Researcher: The surface this antibody Fv covers is a mostly helical patch on an RGS domain-containing protein from ray-finned fish (Actinopterygii), where a loop phenylalanine sits among charged and polar side chains.

The target sequence is: MESENSLEVPERSGRPTPHEAQEWGRSLEALLSHHNGIQAFRSFLRSEFSEENIEFWVACQDYRATKSAAKVVPKARKIYSEYISIQAPKEINLDSQTREAITHSLAHPTMCCFNAAQRRVYSLMEKDSYPRFLKSQMYQDLIGSGQR

The starting Fv is: VH: DVQLQESGPSLVKPSQTLSLTCSVTGDSVGSGLWSWIRKFPGNRLEYMGYVKSTGKTHYNPSLKSRISITRDTSKNQYYLDLNSVTTEDTATYYCANTQLGYWGQGTLVTVSA VL: DIVLTQSPATLSVTPGNSVSLSCRASQSVRNYLHWYQQKSHESPRLLIKYASTLESGIPSRFRGRGRGTRFRLSINSVETEDFGMYFCQQSETRTTTFGGGTKLEIK

The predicted pose of the binder on its target:
């Protein structure tokens, strides 16, 4: 039986509902589990010139999901040159010991070689940027506005 | 309310280091992004650089070899050092958190023999 | 550096009339363009952020528009407190830059 209620009532794709945005307030994990959450947080970090943190975190997620063995070494070297190397264009905040461990692994990178760095960046975002994001006008607008 | 207040000398001789302090109340300099901006005679604004919550800095390339921005979170202050000044560095200096729209009152620094 | 060119340099207006100020960027700054007002002996005051977002506490007679390289600030029904300097600022790059300003003065 076809229903007259099958007429399309569009949801605005690509724009989070206030309920979705409110769920991001529960934890950084919740924020980063959604594409829209990642994009909102990236925009906030951009306003503080700190987008390298979320970009590195996403790159590490992509690296661990790499299925082609031929792509592992190129991806690892690209992440290193972009985020890890001293004076890299998007250098993340790492101690020398963590950077050195990654450097030594570049000849034969494992799927976990960036895990310590990724946890360090996650902790930085969780303790520093994420609380400010929740107080930001950007986030307050998202939780106060609905899908229209 | 967030307030920023510049302090330091109003007169500096050529070749010396200009040193300014920004005192912040109502927010922490250990969080966010804190900048120095100057306004030359003739109303031209120049962004000088910033220090982030991690302590990482960025400097305008035109100033890179001469500028240092630092902070002391225990005093809730951040600082500008500009080395080897000339009369062309005469300007009103502002500390600011431009992302949030907070600016100090500005302090005029004159570089003159 | 991204150069921001503001025009006109001076704009004379009778209170109650509307005006529009221009800011043109030498390359795209997307929507990372902000507008400030600065009156004599005062610090800059943020009016509009991200091209079109009105800052809290700023009267609704101020409106920002634009994206990419062309931006405008509109003031509907100019009031006497609106006279002063207006600057645009881009934050697309870490070395942010400012326009040369537009002076809004009474006609």
């Amino acid at each position: 039986m076809e229903s007259e209620n099958s007429l399309e009532v569009p949801e605005r794709s690509g724009r989070p509902t206030p309920h979705e945005a409110q769920e991001w307030g529960r934890s950084l994990e919740a924020l980063l589990s959604h594409h829209n959450g990642i994009q909102a947080f990236r925009s906030f970090l951009r306003s503080e010139f700190s987008e390298e943190n979320i970009e590195f975190w996403v790159a590490c997620q992509d690296y661990r999901a790499t299925k082609s063995a031929a792509k592992v070494v190129p991806k690892a070297r690209k992440i290193y040159s972009e985020y890890i190397s001293i004076q890299a264009p998007k250098e993340i905040n790492l101690d020398s010991q963590t950077r050195e461990a990654i450097t030594h692994s570049l000849a034969h990178p494992t799927m976990c070689c960036f895990n310590a760095a990724q946890r360090r960046v996650y902790s930085l975002m969780e303790k520093d940027s994420y609380p400010r994001f929740l107080k930001s006008q950007m986030y307050q607008d998202l939780i106060g506005s609905g899908q229209r | 309310d967030v307030q920023l207040q510049e302090s330091g000398p109003s007169l500096v001789k050529p070749s010396q280091t200009l040193s300014l302090t920004c005192s912040v109340t109502g927010d922490s300099v250990g969080s966010g992004l804190w900048s120095w901006i100057r306004k030359f005679p003739g109303n031209r604004l120049e962004y000088m650089g910033y220090v982030k919550s991690t302590g990482k800095t960025h400097y305008n390339p035109s100033l890179k070899s001469r500028i240092s921005i630092t902070r002391d979170t225990s005093k809730n202050q951040y600082y500008l050092d500009l080395n080897s000044v000339t009369t062309e560095d005469t300007a009103t200096y502002y500390c600011a958190n431009t992302q949030l729209g907070y600016w100090g009152q500005g302090t005029l620094v004159t570089v003159s023999a | 550096d991204i150069v921001l060119t503001q025009s006109p340099a001076t704009l004379s207006v009778t209170p109650g009339n509307s005006v529009s100020l221009s800011c043109r960027a030498s390359q795209s700054v997307r929507n990372y363009l902000h507008w400030y007002q600065q009156k004599s002996h005062e610090s800059p005051r943020l009016l509009i952020k991200y091209a079109s977002t009105l800052e809290s506490g700023i009267p609704s007679r101020f409106r920002g528009r634009g994206r990419g390289t062309r931006f405008r600030l509109s003031i509907n029904s100019v009031e006497t407190e609106d006279f002063g300097m207006y600057f645009c600022q881009q934050s697309e790059t870490r070395t942010t830059t400012f326009g040369g300003g537009t002076k809004l003065e009474i006609k």

How do they meet?

Modeller: All structures and binding effects here are computed, with no experimental test behind them. Numbering is sequential along each chain; binder residues are marked heavy or light, and the rest are the target's. Heavy L33, heavy Y50, light R94 and light T96 surround that phenylalanine, F49. Heavy K52 and light R94 form salt bridges with E52, light E92 pairs with R46, and heavy S53 hydrogen-bonds to D128. This design is the first baseline, and any that outranks the baseline replaces it.

Researcher: What do light S91E and R94W do in CDR-L3?

Modeller: The design ranks far worse. Light R94 lies against F49, hydrogen-bonds to its backbone and pairs with E52, while light S91 only grazes R46 and F49. After the swaps, the binder has no reliable placement. Removing a positive charge and adding a negative one near an acidic stretch may be why.

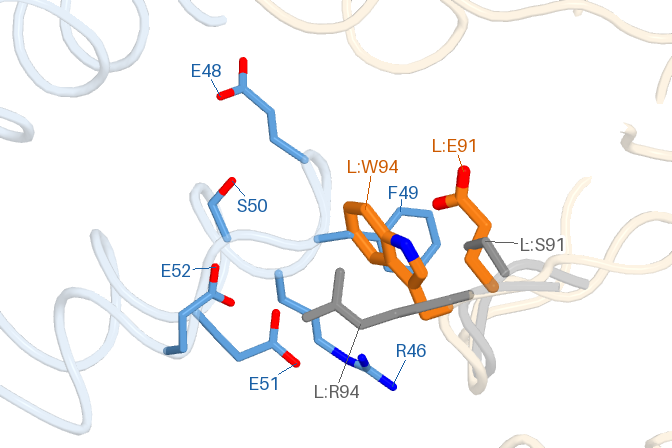
Light S91E and R94W are overlaid on the baseline pose near target R46, F49 and E52, with old side chains gray, new ones orange and target residues blue. Here and below, any dashes link polar atoms that lie close in one sampled model; the discussion ignores those that don't recur across predictions.

Researcher: And heavy L33G in CDR-H1 with heavy S53G in CDR-H2?

Modeller: That pair is predicted to be very harmful. Glycine offers neither the leucine's packing against E48 and F49 nor the serine's hydroxyl for D128, and it may loosen both loops. No dependable pose emerges.

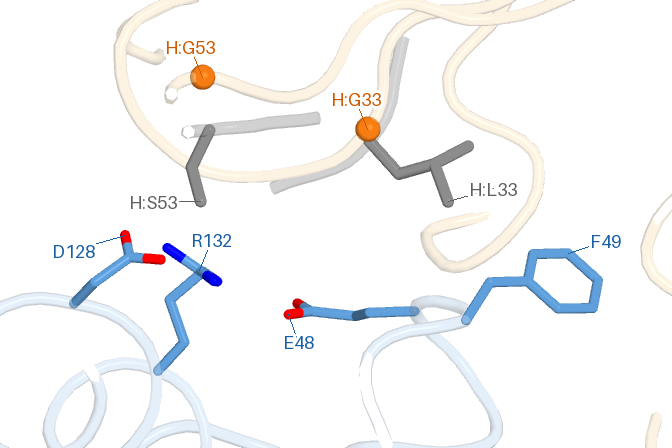
Heavy L33G and S53G are overlaid on the baseline pose beside target E48, F49 and D128.

Researcher: What about heavy K52Q and S53R, both in CDR-H2?

Modeller: They are computed to be strongly unfavorable. Heavy K52 hydrogen-bonds to S50 and the F49 backbone as well as pairing with E52. Glutamine cannot keep the salt bridge, and arginine may be too long for the serine's place beside D128. The new pose is too uncertain to confirm either idea.

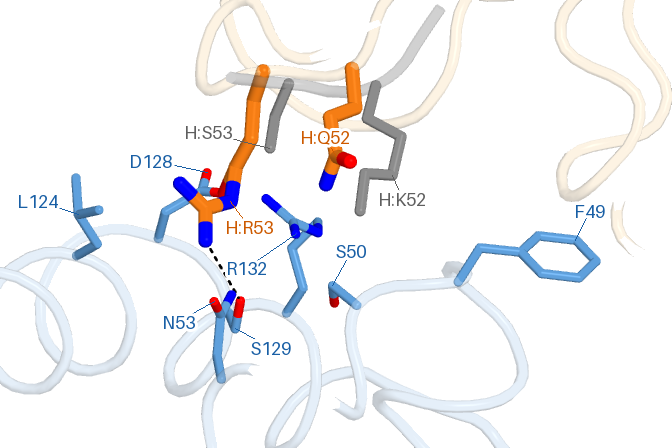
Heavy K52Q and S53R appear with target F49, S50 and D128.

Researcher: How do light S91N and R94Y fare?

Modeller: They rank far worse, and the new contacts cannot be trusted. No acid is added here, so losing the arginine's bonds to E52 and F49 is a plausible common cause, though light S91 also changes in both designs.

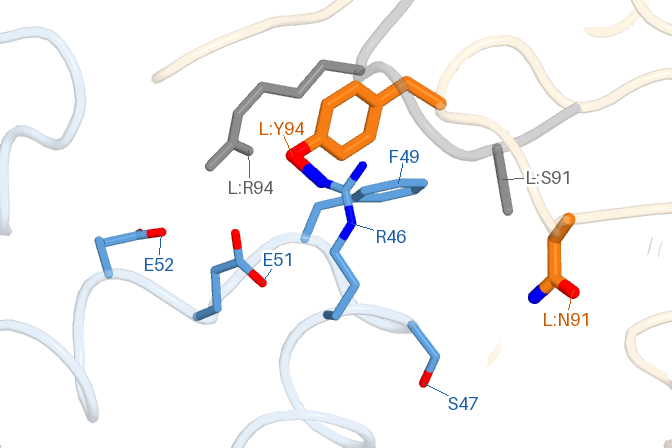
Light S91N and R94Y are shown near target R46, F49 and E52.

Researcher: Suppose heavy S31T in CDR-H1 comes with heavy Y50D in CDR-H2?

Modeller: The combination is predicted to be very harmful. In the baseline, heavy S31 hydrogen-bonds to R132 and heavy Y50 rests against F49; the variant finds no convincing pose. Threonine keeps a hydroxyl, whereas aspartate puts a charge beside a hydrophobic ring, making it the likelier cause.

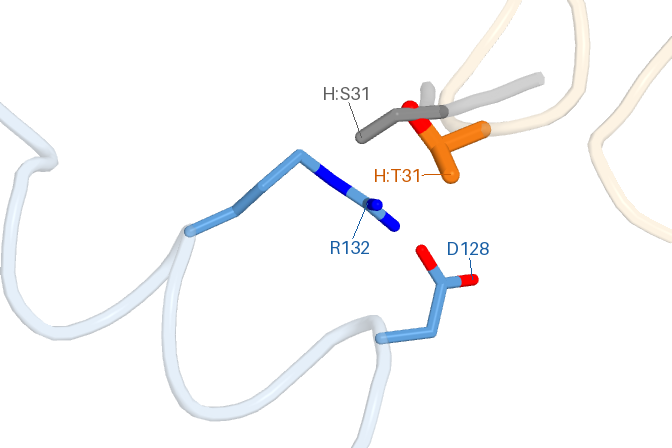
Heavy S31T is shown with target D128 and R132.

Researcher: What does heavy Y50I do alone?

Modeller: It ranks far worse. The tyrosine's contact with F49 gives way to an unresolved interface. Isoleucine is hydrophobic but short and branched, which suggests that shape matters here.

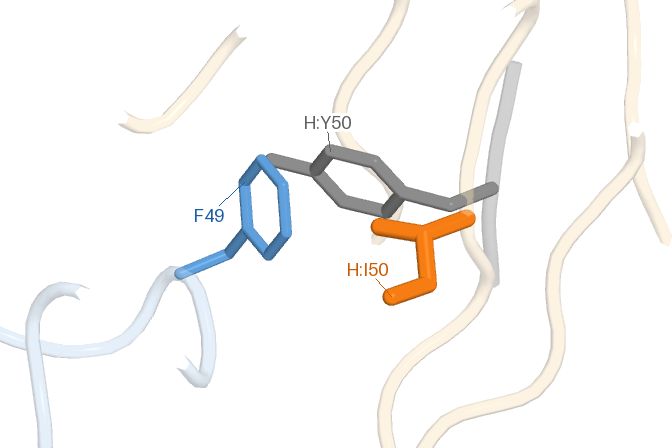
Heavy Y50I appears beside target F49.

Researcher: And heavy Y50L?

Modeller: This is computed to be strongly unfavorable too, with no trustworthy pose. Leucine branches farther from the backbone, but still offers F49 no flat aromatic face. The starting design remains the baseline.

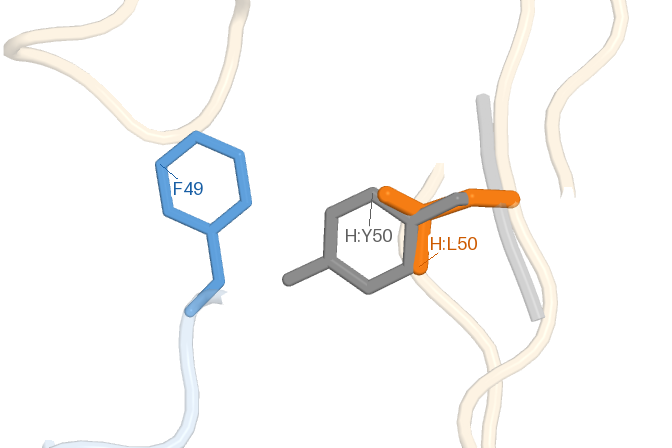
Heavy Y50L is overlaid on the baseline pose next to target F49.

Researcher: What happens with heavy S31R plus heavy G101K in CDR-H3?

Modeller: The design ranks better, and both swaps enter the baseline. Heavy R31 trades the serine's hydrogen bond to R132 for packing against D128, whose charge may suit it. Like the glycine, heavy K101 has no consistent target contact. The pose shifts: the heavy G32 backbone now hydrogen-bonds to D128, heavy T98 meets E48 and light K49 meets Q137, while heavy Q99 stops packing against S47. Neither swap can take the credit alone.

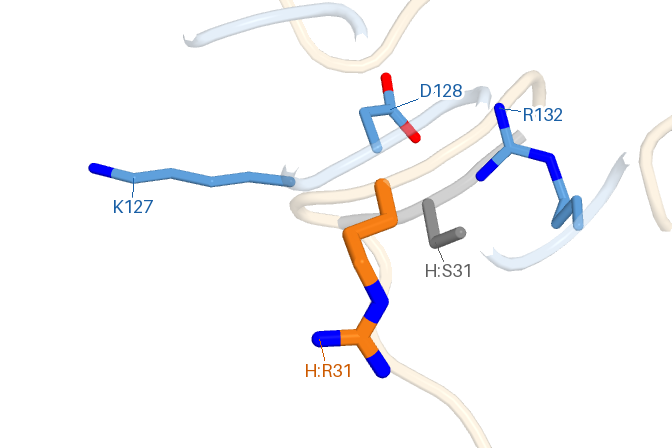
Heavy S31R is shown with target K127, D128 and R132.

Researcher: How about heavy S53Y with light T93N in CDR-L3?

Modeller: Together they are predicted to be very harmful. Heavy S53 hydrogen-bonds to D128, light T93 only brushes F49, and the variant cannot be placed reliably. Glycine, arginine and tyrosine at heavy 53 all accompany steep drops, hinting that a small polar side chain fits, although each comes with another swap.

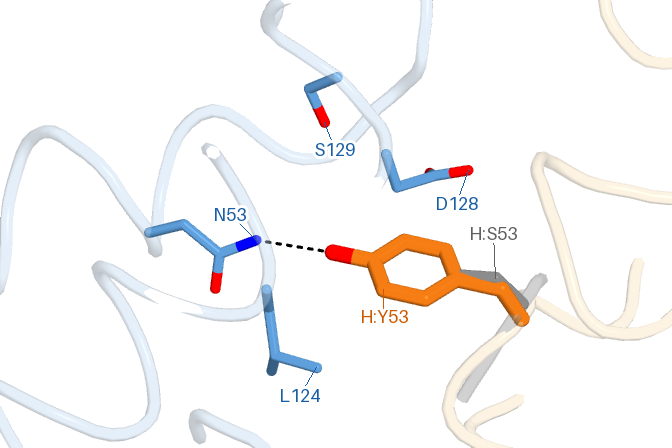
Heavy S53Y appears among target N53, L124, D128 and S129.

Researcher: And heavy G32P in CDR-H1?

Modeller: It ranks far worse. The glycine's backbone hydrogen-bonds to D128, and with proline no clear pose remains. Proline lacks an amide hydrogen and restricts the backbone, either of which could break that bond.

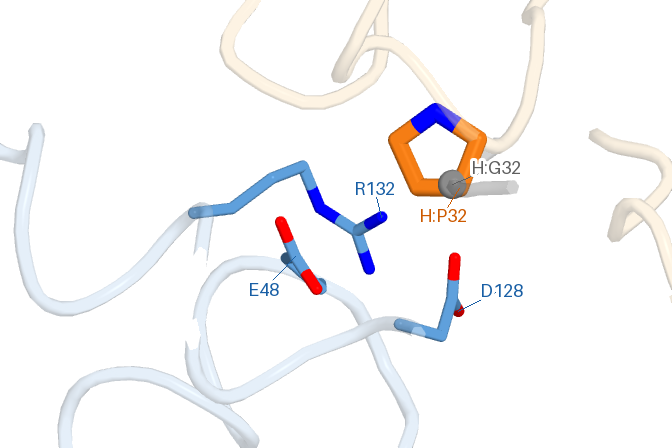
Heavy G32P is shown near target E48, D128 and R132.

Researcher: What does heavy T98L do in CDR-H3?

Modeller: This swap is predicted to be helpful and joins the baseline. Threonine lies against E48; leucine keeps that contact and also reaches F49. The longer nonpolar side chain probably buries more of the ring.

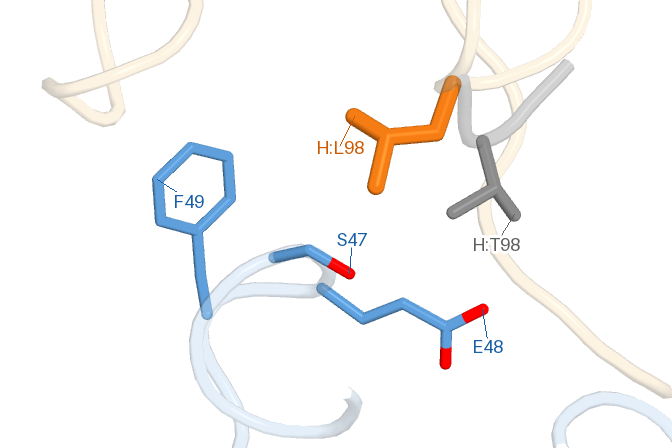
Heavy T98L appears with target S47, E48 and F49.

Researcher: And light T53L in CDR-L2?

Modeller: It is predicted to be harmless, ranking about the same, so the baseline keeps threonine. That threonine sits against Q137, which leucine only skims, suggesting that this contact matters little.

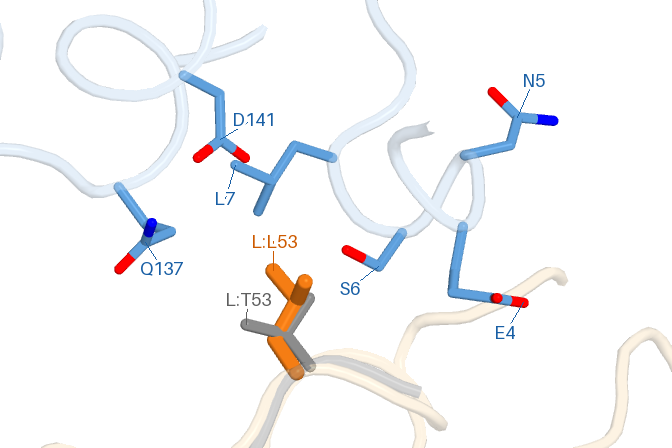
Light T53L is shown near target L7, Q137 and D141.

Researcher: What about light T96L in CDR-L3?

Modeller: The swap is computed to be favorable and is carried forward. In the baseline, light T96 no longer holds a steady contact with the target, whereas leucine reaches F49. Again, more hydrophobic cover for the ring is the likely benefit.

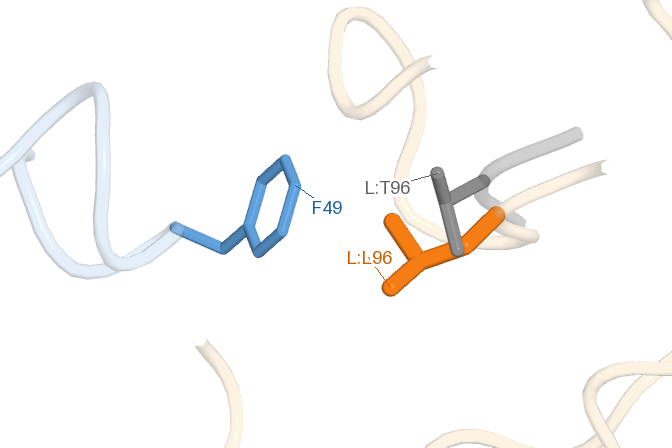
Light T96L appears beside target F49.

Researcher: How does heavy Y50L fare on this baseline?

Modeller: It again ranks far worse, although now there is a pose to read. Leucine still touches F49, heavy K52 and heavy H58 gain packing there, and light R94 gains a salt bridge with E51. However, the hydrogen bonds from heavy K52 to S50 and from light R94 to the F49 backbone disappear, as does light Y32's contact with S47. Tyrosine may hold F49 in an arrangement that suits its neighbors.

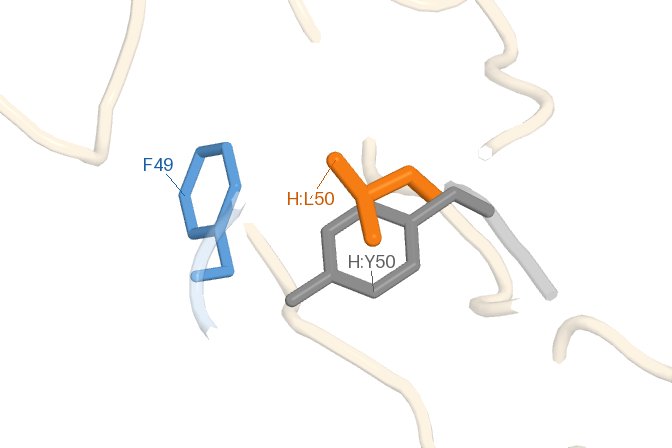
Heavy Y50L is shown with target F49.

Researcher: What of heavy L100P in CDR-H3 with light K49S in the framework?

Modeller: The pair ranks better, and both swaps are kept. Heavy 100 has no stable target contact before or after, and light 49 merely gives up a glancing touch on Q137. The contacts do not explain this gain.

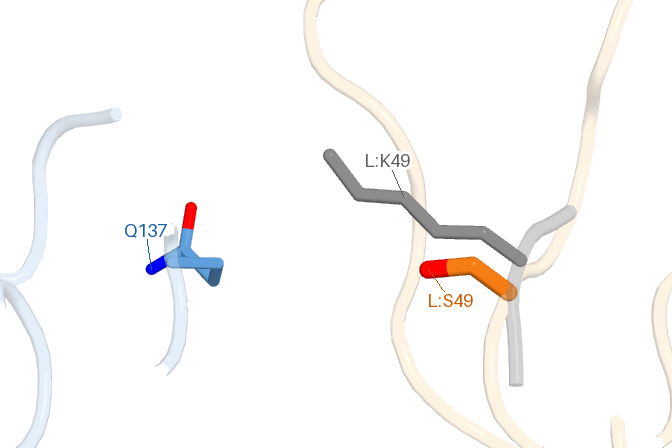
Light K49S appears near target Q137.

Researcher: And heavy R31P with light Y32F in CDR-L1?

Modeller: That design is computed to be strongly unfavorable. Heavy R31 grazes K127, D128 and R132, while proline grazes only R132. At light 32, the ring loses its hydroxyl and moves from S47 to R46. In the shifted pose, heavy L33 meets F49 and the light S91 backbone hydrogen-bonds to R46. But heavy G32 loses its bond to D128, heavy T54 leaves N93 and heavy L98 leaves E48. Proline may distort CDR-H1, though the two swaps' effects cannot be separated.

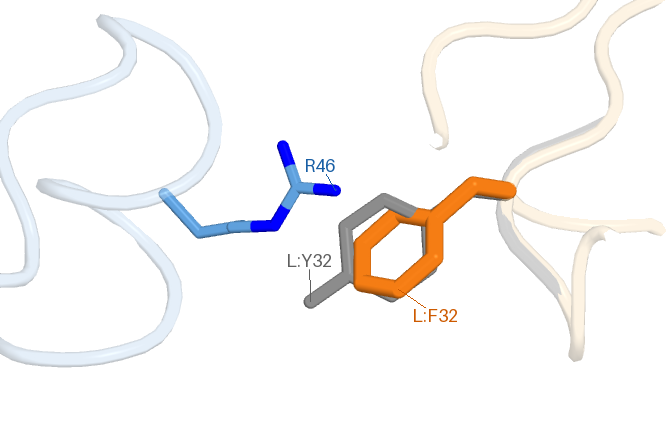
Light Y32F is shown beside target R46, with the old binder overlaid on the new pose.

Researcher: What do light Y32D and S91N do?

Modeller: They are predicted to be harmful, so the baseline stands. The tyrosine's packing against S47 becomes a faint touch of aspartate on R46, and light 91 goes from brushing R46 and F49 to brushing S47 and F49. Light E92 also loses its backbone hydrogen bond to R46. An extra acid near that arginine apparently does not repay these losses.

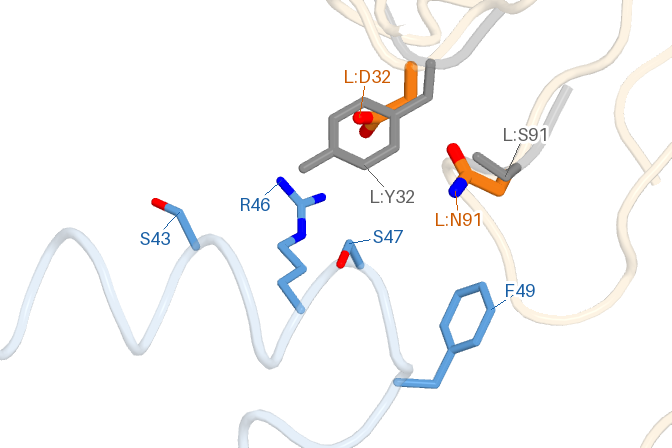
Light Y32D and S91N appear with target S43, R46, S47 and F49.

Researcher: Which design comes out best overall?

Modeller: The one carrying heavy S31R, T98L, L100P and G101K with light K49S and T96L. It ranks far better than the start, and its interface is predicted with confidence.

Its sequence is: VH: DVQLQESGPSLVKPSQTLSLTCSVTGDSVGRGLWSWIRKFPGNRLEYMGYVKSTGKTHYNPSLKSRISITRDTSKNQYYLDLNSVTTEDTATYYCANLQPKYWGQGTLVTVSA VL: DIVLTQSPATLSVTPGNSVSLSCRASQSVRNYLHWYQQKSHESPRLLISYASTLESGIPSRFRGRGRGTRFRLSINSVETEDFGMYFCQQSETRTLTFGGGTKLEIK

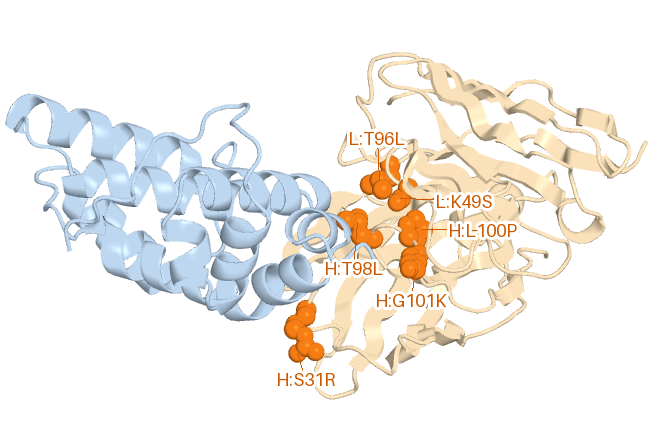
The final complex is shown with the target pale blue, the binder pale orange and side chains that differ from the start as orange spheres.

Researcher: So what does this target want from a binder?

Modeller: The predictions favor enclosing target F49, with tyrosine at heavy 50 and leucines at heavy 98 and light 96, each supported by single swaps. Around that core they favor matched polar partners: heavy K52 and light R94 for the F49 backbone, heavy K52 for E52, light E92 for R46, and heavy S53 and the heavy G32 backbone for D128. Heavy L33 covers E48, heavy T54 covers N93 and L124, and light Y32 covers S47. Most of those assignments rest on paired swaps or contacts alone, so they are less certain.

The predictions argue against aliphatic or acidic replacements at heavy 50 and against proline at heavy 32. More tentatively, they disfavor proline at heavy 31, glycine or bulky residues at heavy 53, replacing light Y32, and removing the positive charge at heavy 52 or light 94.